Student: The target is a BON domain protein from Planctomycetia: MLLEASPAATAVAKNEAARAAIDETLVARIERIVRCRTGGRIRDLRVDVSEKRVVISGQTTTYYAKQLVTHAALDEIRDRALTNAIEVQ

The starting binder is a nanobody: QVQLQESGGGSVQAGGSLTLSCAASGYTFSDYDYGWFRQAPGKENEGVAAILANDDFATYADSVKGRFTISRDNAKDTVYLRMNSLKPEDTAIYYCASEEHGYSLGNGDVYWGQGTQVTVSS

Folding the sequences together gives this model.
Amino acid sequence: MLLEASPAATAVAKNEAARAAIDETLVARIERIVRCRTGGRIRDLRVDVSEKRVVISGQTTTYYAKQLVTHAALDEIRDRALTNAIEVQ
Amino acid sequence: QVQLQESGGGSVQAGGSLTLSCAASGYTFSDYDYGWFRQAPGKENEGVAAILANDDFATYADSVKGRFTISRDNAKDTVYLRMNSLKPEDTAIYYCASEEHGYSLGNGDVYWGQGTQVTVSS
Repeated sequence: MLLEASPAATAVAKNEAARAAIDETLVARIERIVRCRTGGRIRDLRVDVSEKRVVISGQTTTYYAKQLVTHAALDEIRDRALTNAIEVQ
Repeated sequence: QVQLQESGGGSVQAGGSLTLSCAASGYTFSDYDYGWFRQAPGKENEGVAAILANDDFATYADSVKGRFTISRDNAKDTVYLRMNSLKPEDTAIYYCASEEHGYSLGNGDVYWGQGTQVTVSS
């Protein structure tokens, strides 16, 4: 049984799903690169992507490791601002 | 004019394999990210796999990991979905979609193909 939504409503729902899936792939790539470049020293690493911003959060013990996160992420981000919200404990 | 055209669907027995193709035109193919999506009757659209521009980084839905592989050939402007060890629950219409790499959500266009039917019988 197919319940037909309007063409415009169906297109919006599909577009949102596509954007979410592609953004999840970008998040996964950034997480992988940050973990690699920091040697796994960021605890509870989380990457959140929105229209204009990438926010990276987590905890580490040195400002050096926090700076590596910025460097690693900027290589992957185009046309979005980076917020490095890593907490140094 | 942007066009995505899927092909390669069909009927196959469980355990079988199929490879889907998505031919793209109307833009610079290598500047785009691609995804495969599927919709079974009475179910919502589900992401299957996605591949990023530039370095072919890819992710997969948990339900298809280890069985499906997304890839692309920039010389042929084509994205592929290689499907192995197919199960009846993989039966769906499969769609490819694209979005320009690095664009903000909500501001870039998403382009869709017409879909290709995959039917897996037990």

Where is the site?

Tutor: Numbering each chain sequentially, it covers the target's helical face from Lys14 to Arg32, helical Glu76, and loop residues Glu51, Lys52 and Arg78 to Arg80. Structures and binding effects here are all computed, not measured. Our first reference, the starting binder, has no reliable pose.

Student: Should I expect F57L+T59R+S104N to boost binding?

Tutor: No, expect a decline. These CDR2 and CDR3 replacements leave the pose uncertain, so contacts cannot say why.

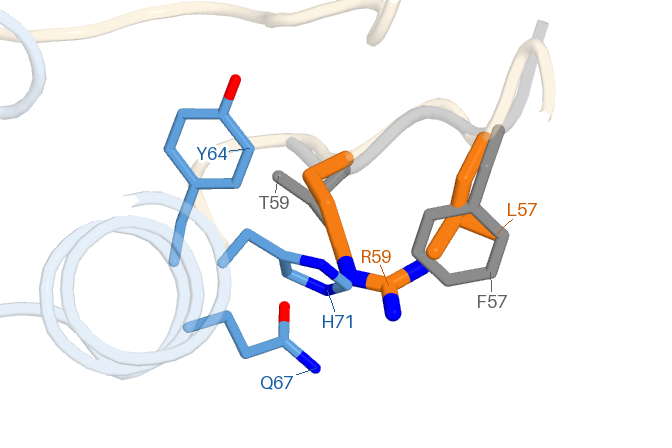
F57L and T59R near target Tyr64, Gln67 and His71, with the earlier binder overlaid on the variant's pose (old side chains gray, new orange, target blue). Dashes in these pictures mark polar contacts in a single prediction; the text follows the consensus of the predictions, so the two can differ.

Student: Would you expect Y34G to loosen the hold?

Tutor: No, the predicted hold is about the same. Removing this CDR1 ring settles no pose, and we keep the reference.

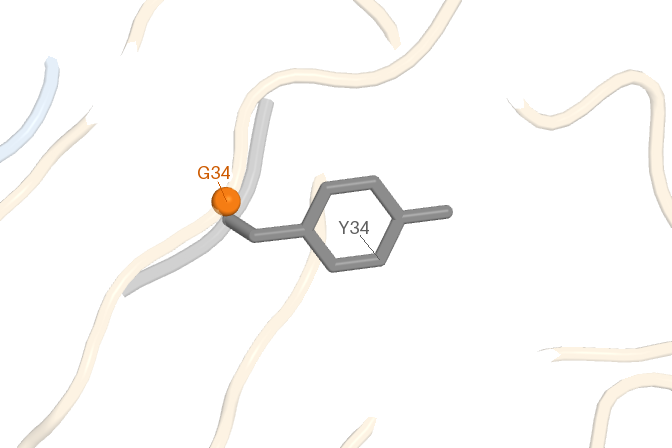
Y34G, with no target residue near enough to draw.

Student: Would swapping the reference for L52D+A97D+L105W improve our hit?

Tutor: No, it's a predicted setback. CDR2 and CDR3 gain acids and a bulky ring, but there is still no dependable interface to interpret.

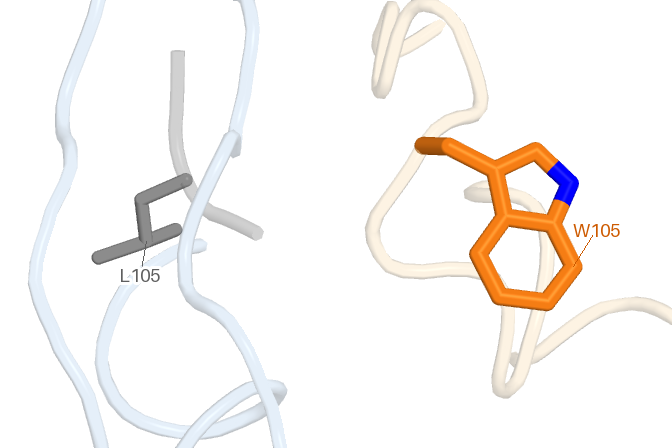
L105W, with the earlier binder overlaid on the variant's pose and no target residue nearby.

Student: Should I expect a boost from D55V+A58G?

Tutor: No, a decline is likely. CDR2 loses a charge and probably gains flexibility, but the pose stays unresolved and the cause unclear.

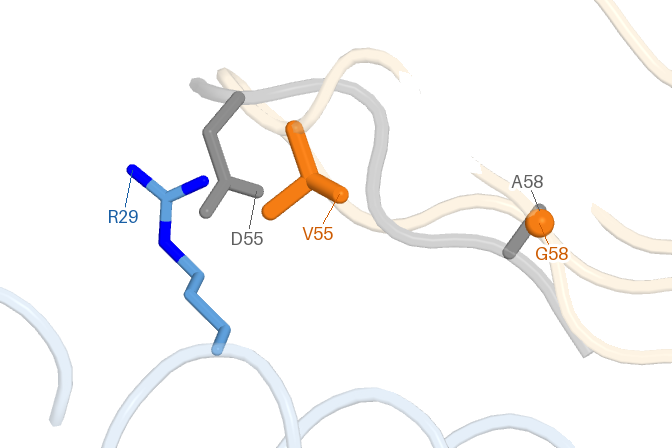
D55V and A58G near target Arg29, with the earlier binder overlaid on the variant's pose.

Student: Would N54T+Y103R+N107S loosen the hold?

Tutor: No, it is predicted to tighten it, and a credible pose appears. In CDR3, Arg103 forms a salt bridge with target Asp79 and Ser107 brushes target Arg19, while CDR2's Thr54 grazes target Glu76. The charge pair may help anchor the binder, though no replacement is tested alone. This becomes the reference.

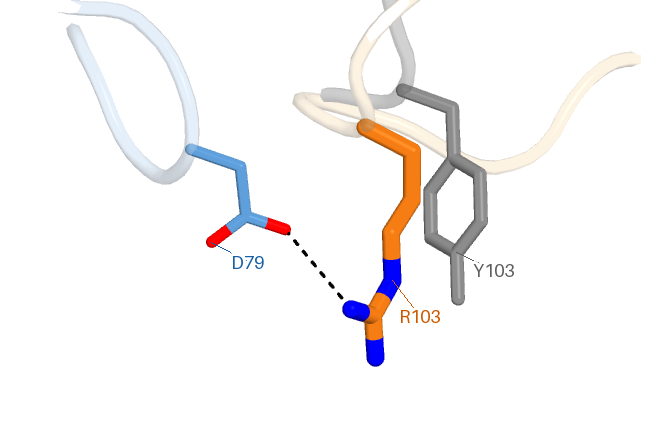
Y103R with target Asp79.

Student: Would switching to F57H+T59I+L105Q improve our hit?

Tutor: No, it's a large predicted setback, and the pose becomes unreliable. In the reference, Phe57 rests against target Thr25, Ala28 and Arg29, Thr59 hydrogen-bonds to target Thr25, and Leu105 lies against target Arg19 and Glu51. Isoleucine cannot make that hydrogen bond, and the other replacements put polar groups where nonpolar ones packed. Any of them could contribute.

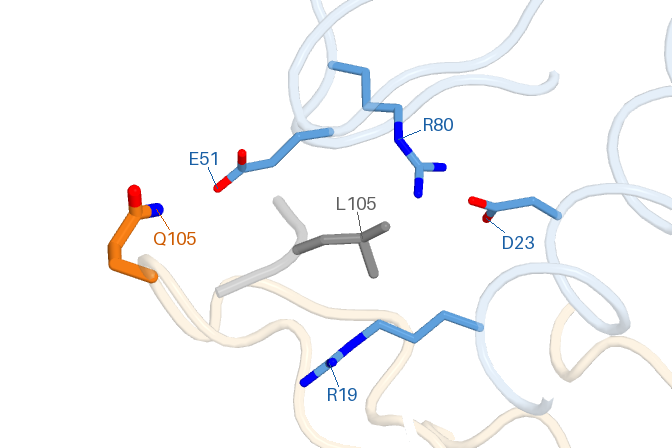
L105Q near target Arg19, Asp23, Glu51 and Arg80, with the variant overlaid on the reference's pose.

Student: Should I expect Y34G+E99V to boost binding?

Tutor: Yes, a large boost is likely. CDR3's Glu99 had a salt bridge with target Arg19, whereas Val99 nestles against target Ala18, Arg19 and Ile22. Gly34 just reaches that Ile22, where tyrosine made no lasting contact. Binder Thr54 also gains a hydrogen bond to target Glu76, although binder Asp55 now sits near that acid.

Nonpolar packing seems to suit this patch, and losing the ring may let it approach. Y34G alone did little, but in a binder without a settled pose, so the credit stays shared. This is our new reference.

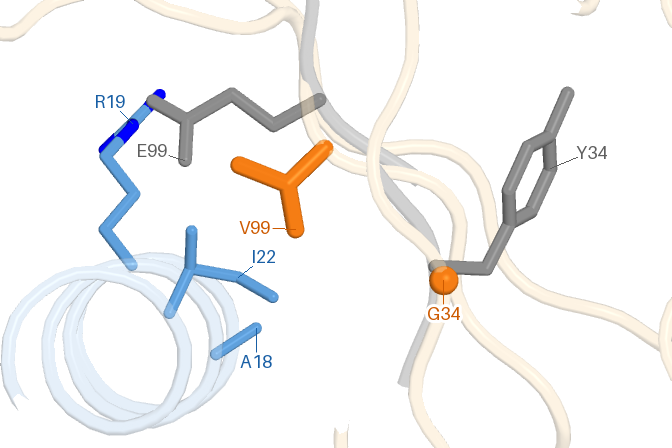
E99V and Y34G with target Ala18, Arg19 and Ile22.

Student: Would you expect F57L+R103N to loosen the hold?

Tutor: Yes, the predicted hold loosens greatly. Phe57 spans target Thr25, Ala28, Arg29 and Arg32, but leucine covers only Ala28 and Arg29. Arg103, by now only skimming target Glu51 and Asp79, gives way to an asparagine grazing target Lys52. Binder Ala50 picks up target Thr25's neighbor on the helix, Ala21, but Thr54 loses its hydrogen bond. Reduced helix coverage and the lost positive charge are both plausible causes.

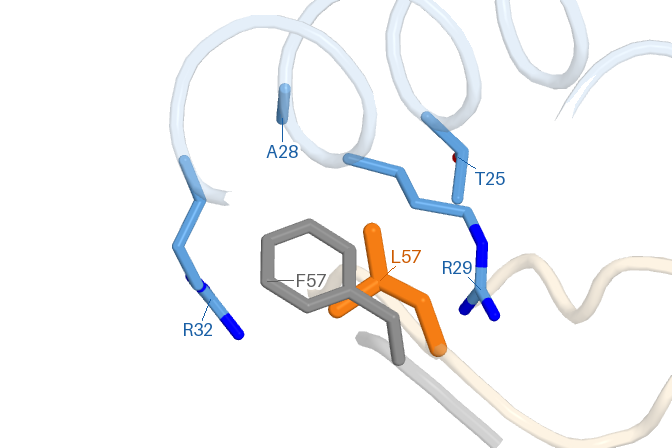
F57L with target Thr25, Ala28, Arg29 and Arg32.

Student: Would swapping the reference for G34Y+V110I improve our hit?

Tutor: No, it's a major predicted setback. CDR3's Ile110 adds target Ala18 to valine's contacts with Asn15 and Arg19, while Tyr34 finds no steady partner. Binder Ala50 meets target Thr25, but binder Val99 loses target Ala18, Asp31 its salt bridge to target Arg78, and Thr54 its hydrogen bond. The added bulk may shift the whole binder.

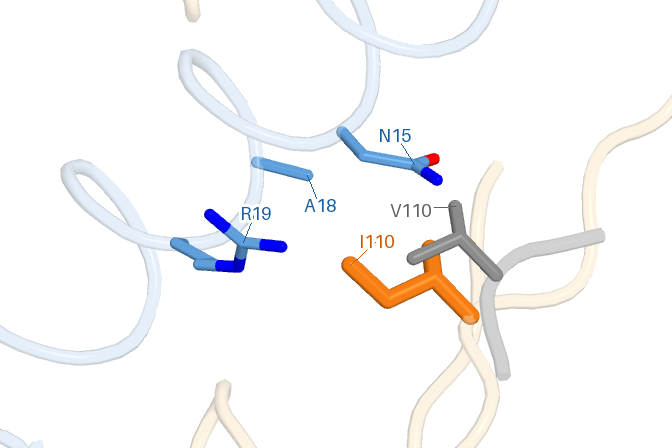
V110I with target Asn15, Ala18 and Arg19.

Student: Should I expect S30R to boost binding?

Tutor: No, expect essentially no change. CDR1's Ser30 only skims target Arg78, and arginine makes no stable contact, so this position seems peripheral. The reference stays.

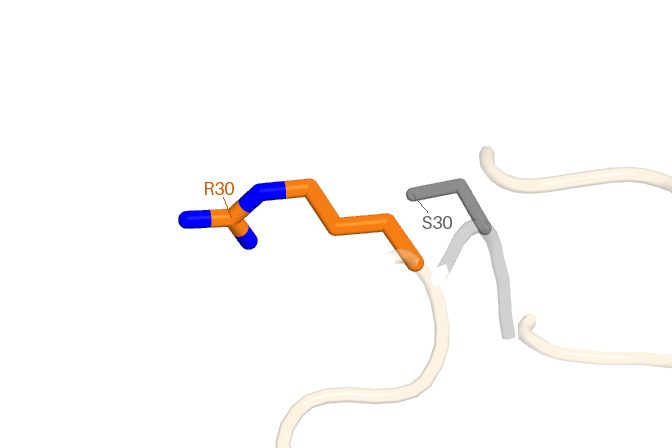
S30R, with no target residue within drawing range.

Student: Would S30Y+L52E+V110R loosen the hold?

Tutor: Yes, the predicted hold loosens sharply, with no trustworthy pose left. Binder Leu52 had packed against target Thr25, Leu26 and Arg29, and Val110 against target Asn15 and Arg19. Glutamate would put a charge against a leucine, and arginine would face another arginine. Both look likelier culprits than peripheral position 30.

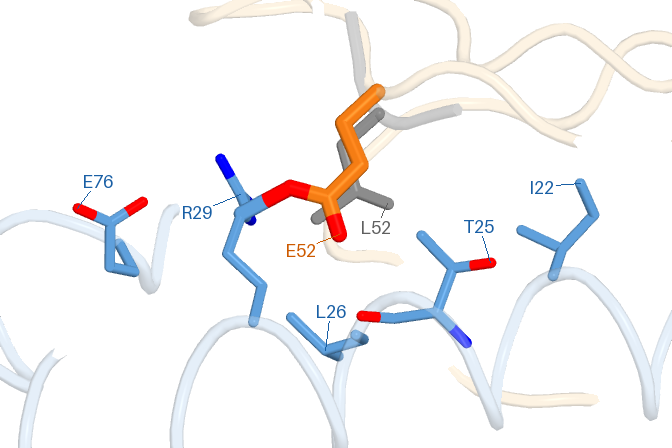
L52E with target Ile22, Thr25, Leu26, Arg29 and Glu76.

Student: Would moving to D33F+D55W+H101E improve our hit?

Tutor: No, it's a large predicted setback, and the pose is again uncertain. In the reference, CDR1's Asp33 contacts target Ile22, Asp55 forms a salt bridge with target Arg29, and CDR3's His101 leans on target Arg78. The new rings may crowd the helix, and tryptophan forfeits the bridge. Glu101 might also be repelled by target Asp79.

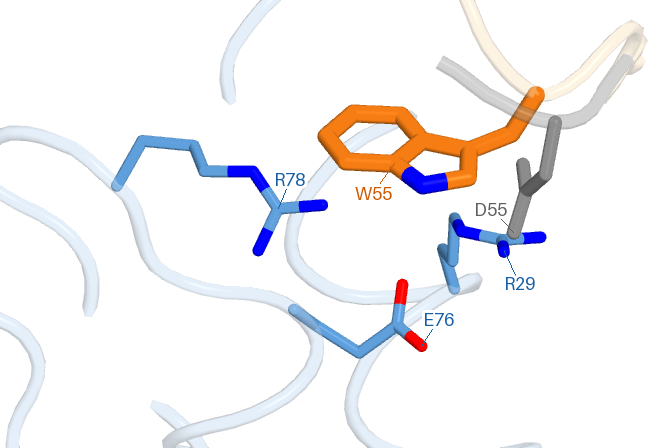
D55W with target Arg29, Glu76 and Arg78.

Student: Should I expect a boost from V99R+S104P+S107G?

Tutor: No, expect a steep decline. Arg99 bridges to target Asp23, but gives up valine's packing on target Ala18 and Ile22 and brings positive charge close to target Arg19 and Arg80. That probably outweighs the gains: Pro104 rests on target Glu51, which serine only brushed, Gly107's backbone hydrogen-bonds to target Arg19, and binder Val110 reaches target Ala18. Proline might also distort CDR3.

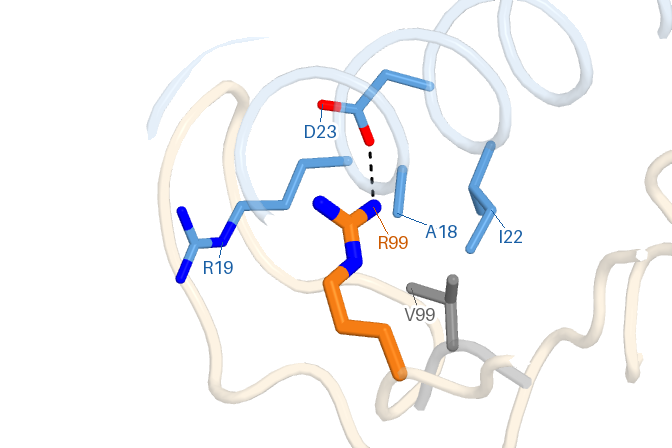
V99R with target Ala18, Arg19, Ile22 and Asp23.

Student: Would you expect F57I+L105I to loosen the hold?

Tutor: Yes, it loosens in the prediction. Ile57 loses the ring's contact with target Ala28. Where Leu105 grazed target Glu51, Ile105 packs against target Glu16, Arg19 and Glu51, with a backbone hydrogen bond to the last. CDR3 gains further backbone bonds, and binder Asp55 bridges to target Arg32 and leaves Glu76. However, binder Asp31 and Thr54 lose their bonds to target Arg78 and Glu76. With so many gains, the contacts don't clearly explain the decline.

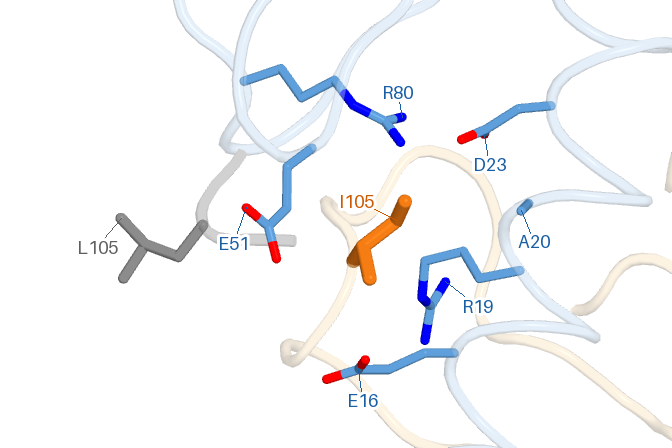
L105I near target Glu16, Arg19, Asp23 and Glu51, with the reference overlaid on the variant's pose.

Student: Would swapping the reference for L52F+D55Y improve our hit?

Tutor: No, it's a severe predicted setback, with no dependable pose. Phenylalanine may be too large for Leu52's place against target Thr25, Leu26 and Arg29, and tyrosine cannot reproduce Asp55's salt bridge to that arginine.

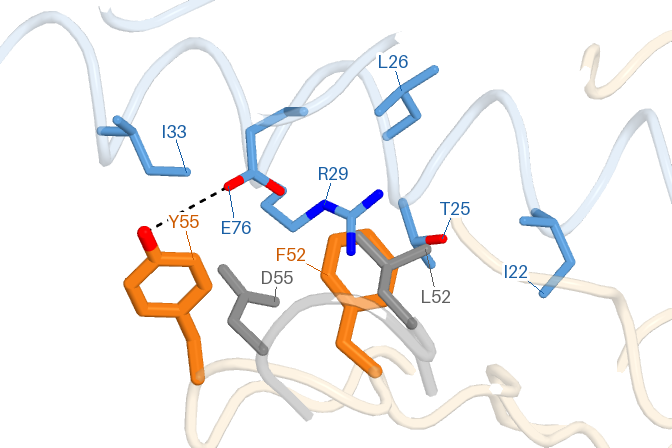
L52F and D55Y with target Ile22, Thr25, Leu26, Arg29, Ile33 and Glu76.

Student: Should I expect D33G to boost binding?

Tutor: Yes, a boost is likely. Gly33 touches target Ile22 more lightly than aspartate did, but its neighbor Tyr32 now packs against target Ile22 and Leu26 and hydrogen-bonds to Asp23. Binder Asp31 loses its bridge to target Arg78, and Asp55 its packing on target Arg29, though that salt bridge remains. Glycine probably removes an acid from a nonpolar spot and lets CDR1 resettle. It becomes the reference.

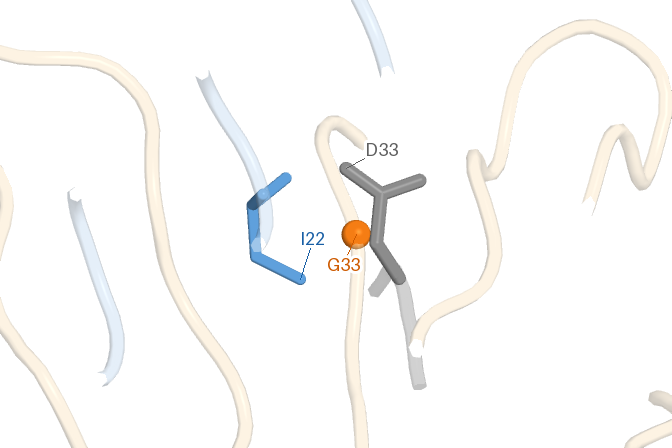
D33G with target Ile22.

Student: Which design is best overall?

Tutor: That one, carrying D33G+Y34G+N54T+E99V+Y103R+N107S. It has a confident modelled interface and is predicted to bind far better than the start: QVQLQESGGGSVQAGGSLTLSCAASGYTFSDYGGGWFRQAPGKENEGVAAILATDDFATYADSVKGRFTISRDNAKDTVYLRMNSLKPEDTAIYYCASVEHGRSLGSGDVYWGQGTQVTVSS

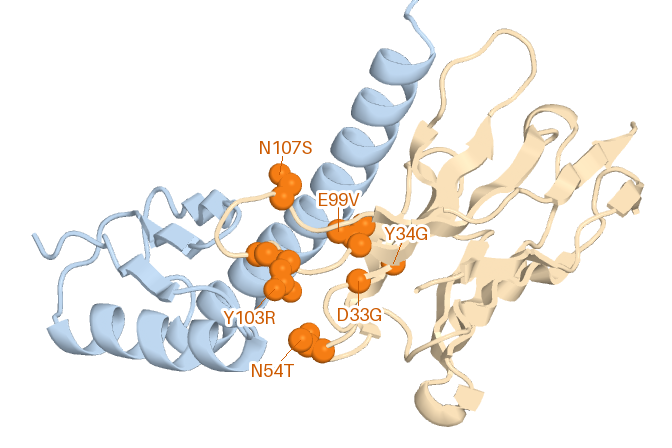
The final complex, with the target pale blue, the binder pale orange and the changed side chains as orange spheres.

Student: What does this target want from a binder?

Tutor: The predictions favor nonpolar coverage of its helix. Binder Val99 covers target Ala18, Arg19 and Ile22, with Val110 and framework Phe37 and Trp112 covering the stretch from target Lys14 to Ala21. Further along, the binder needs Tyr32's ring, a leucine-sized side chain at 52 and a broad ring at 57, with glycines at 33 and 34 apparently making room.

Polar partners line the edges: binder Asp55 pairs with target Arg29, Thr54 with target Glu76, Thr59 with target Thr25, Ser107 with target Glu51, and Tyr32's hydroxyl can serve target Asp23 and Arg80.

The predictions disfavor charges at binder positions 52, 99 and 110, rings at 33 or 55, and smaller side chains at 57. Those warnings come from combined replacements, so each is an inference.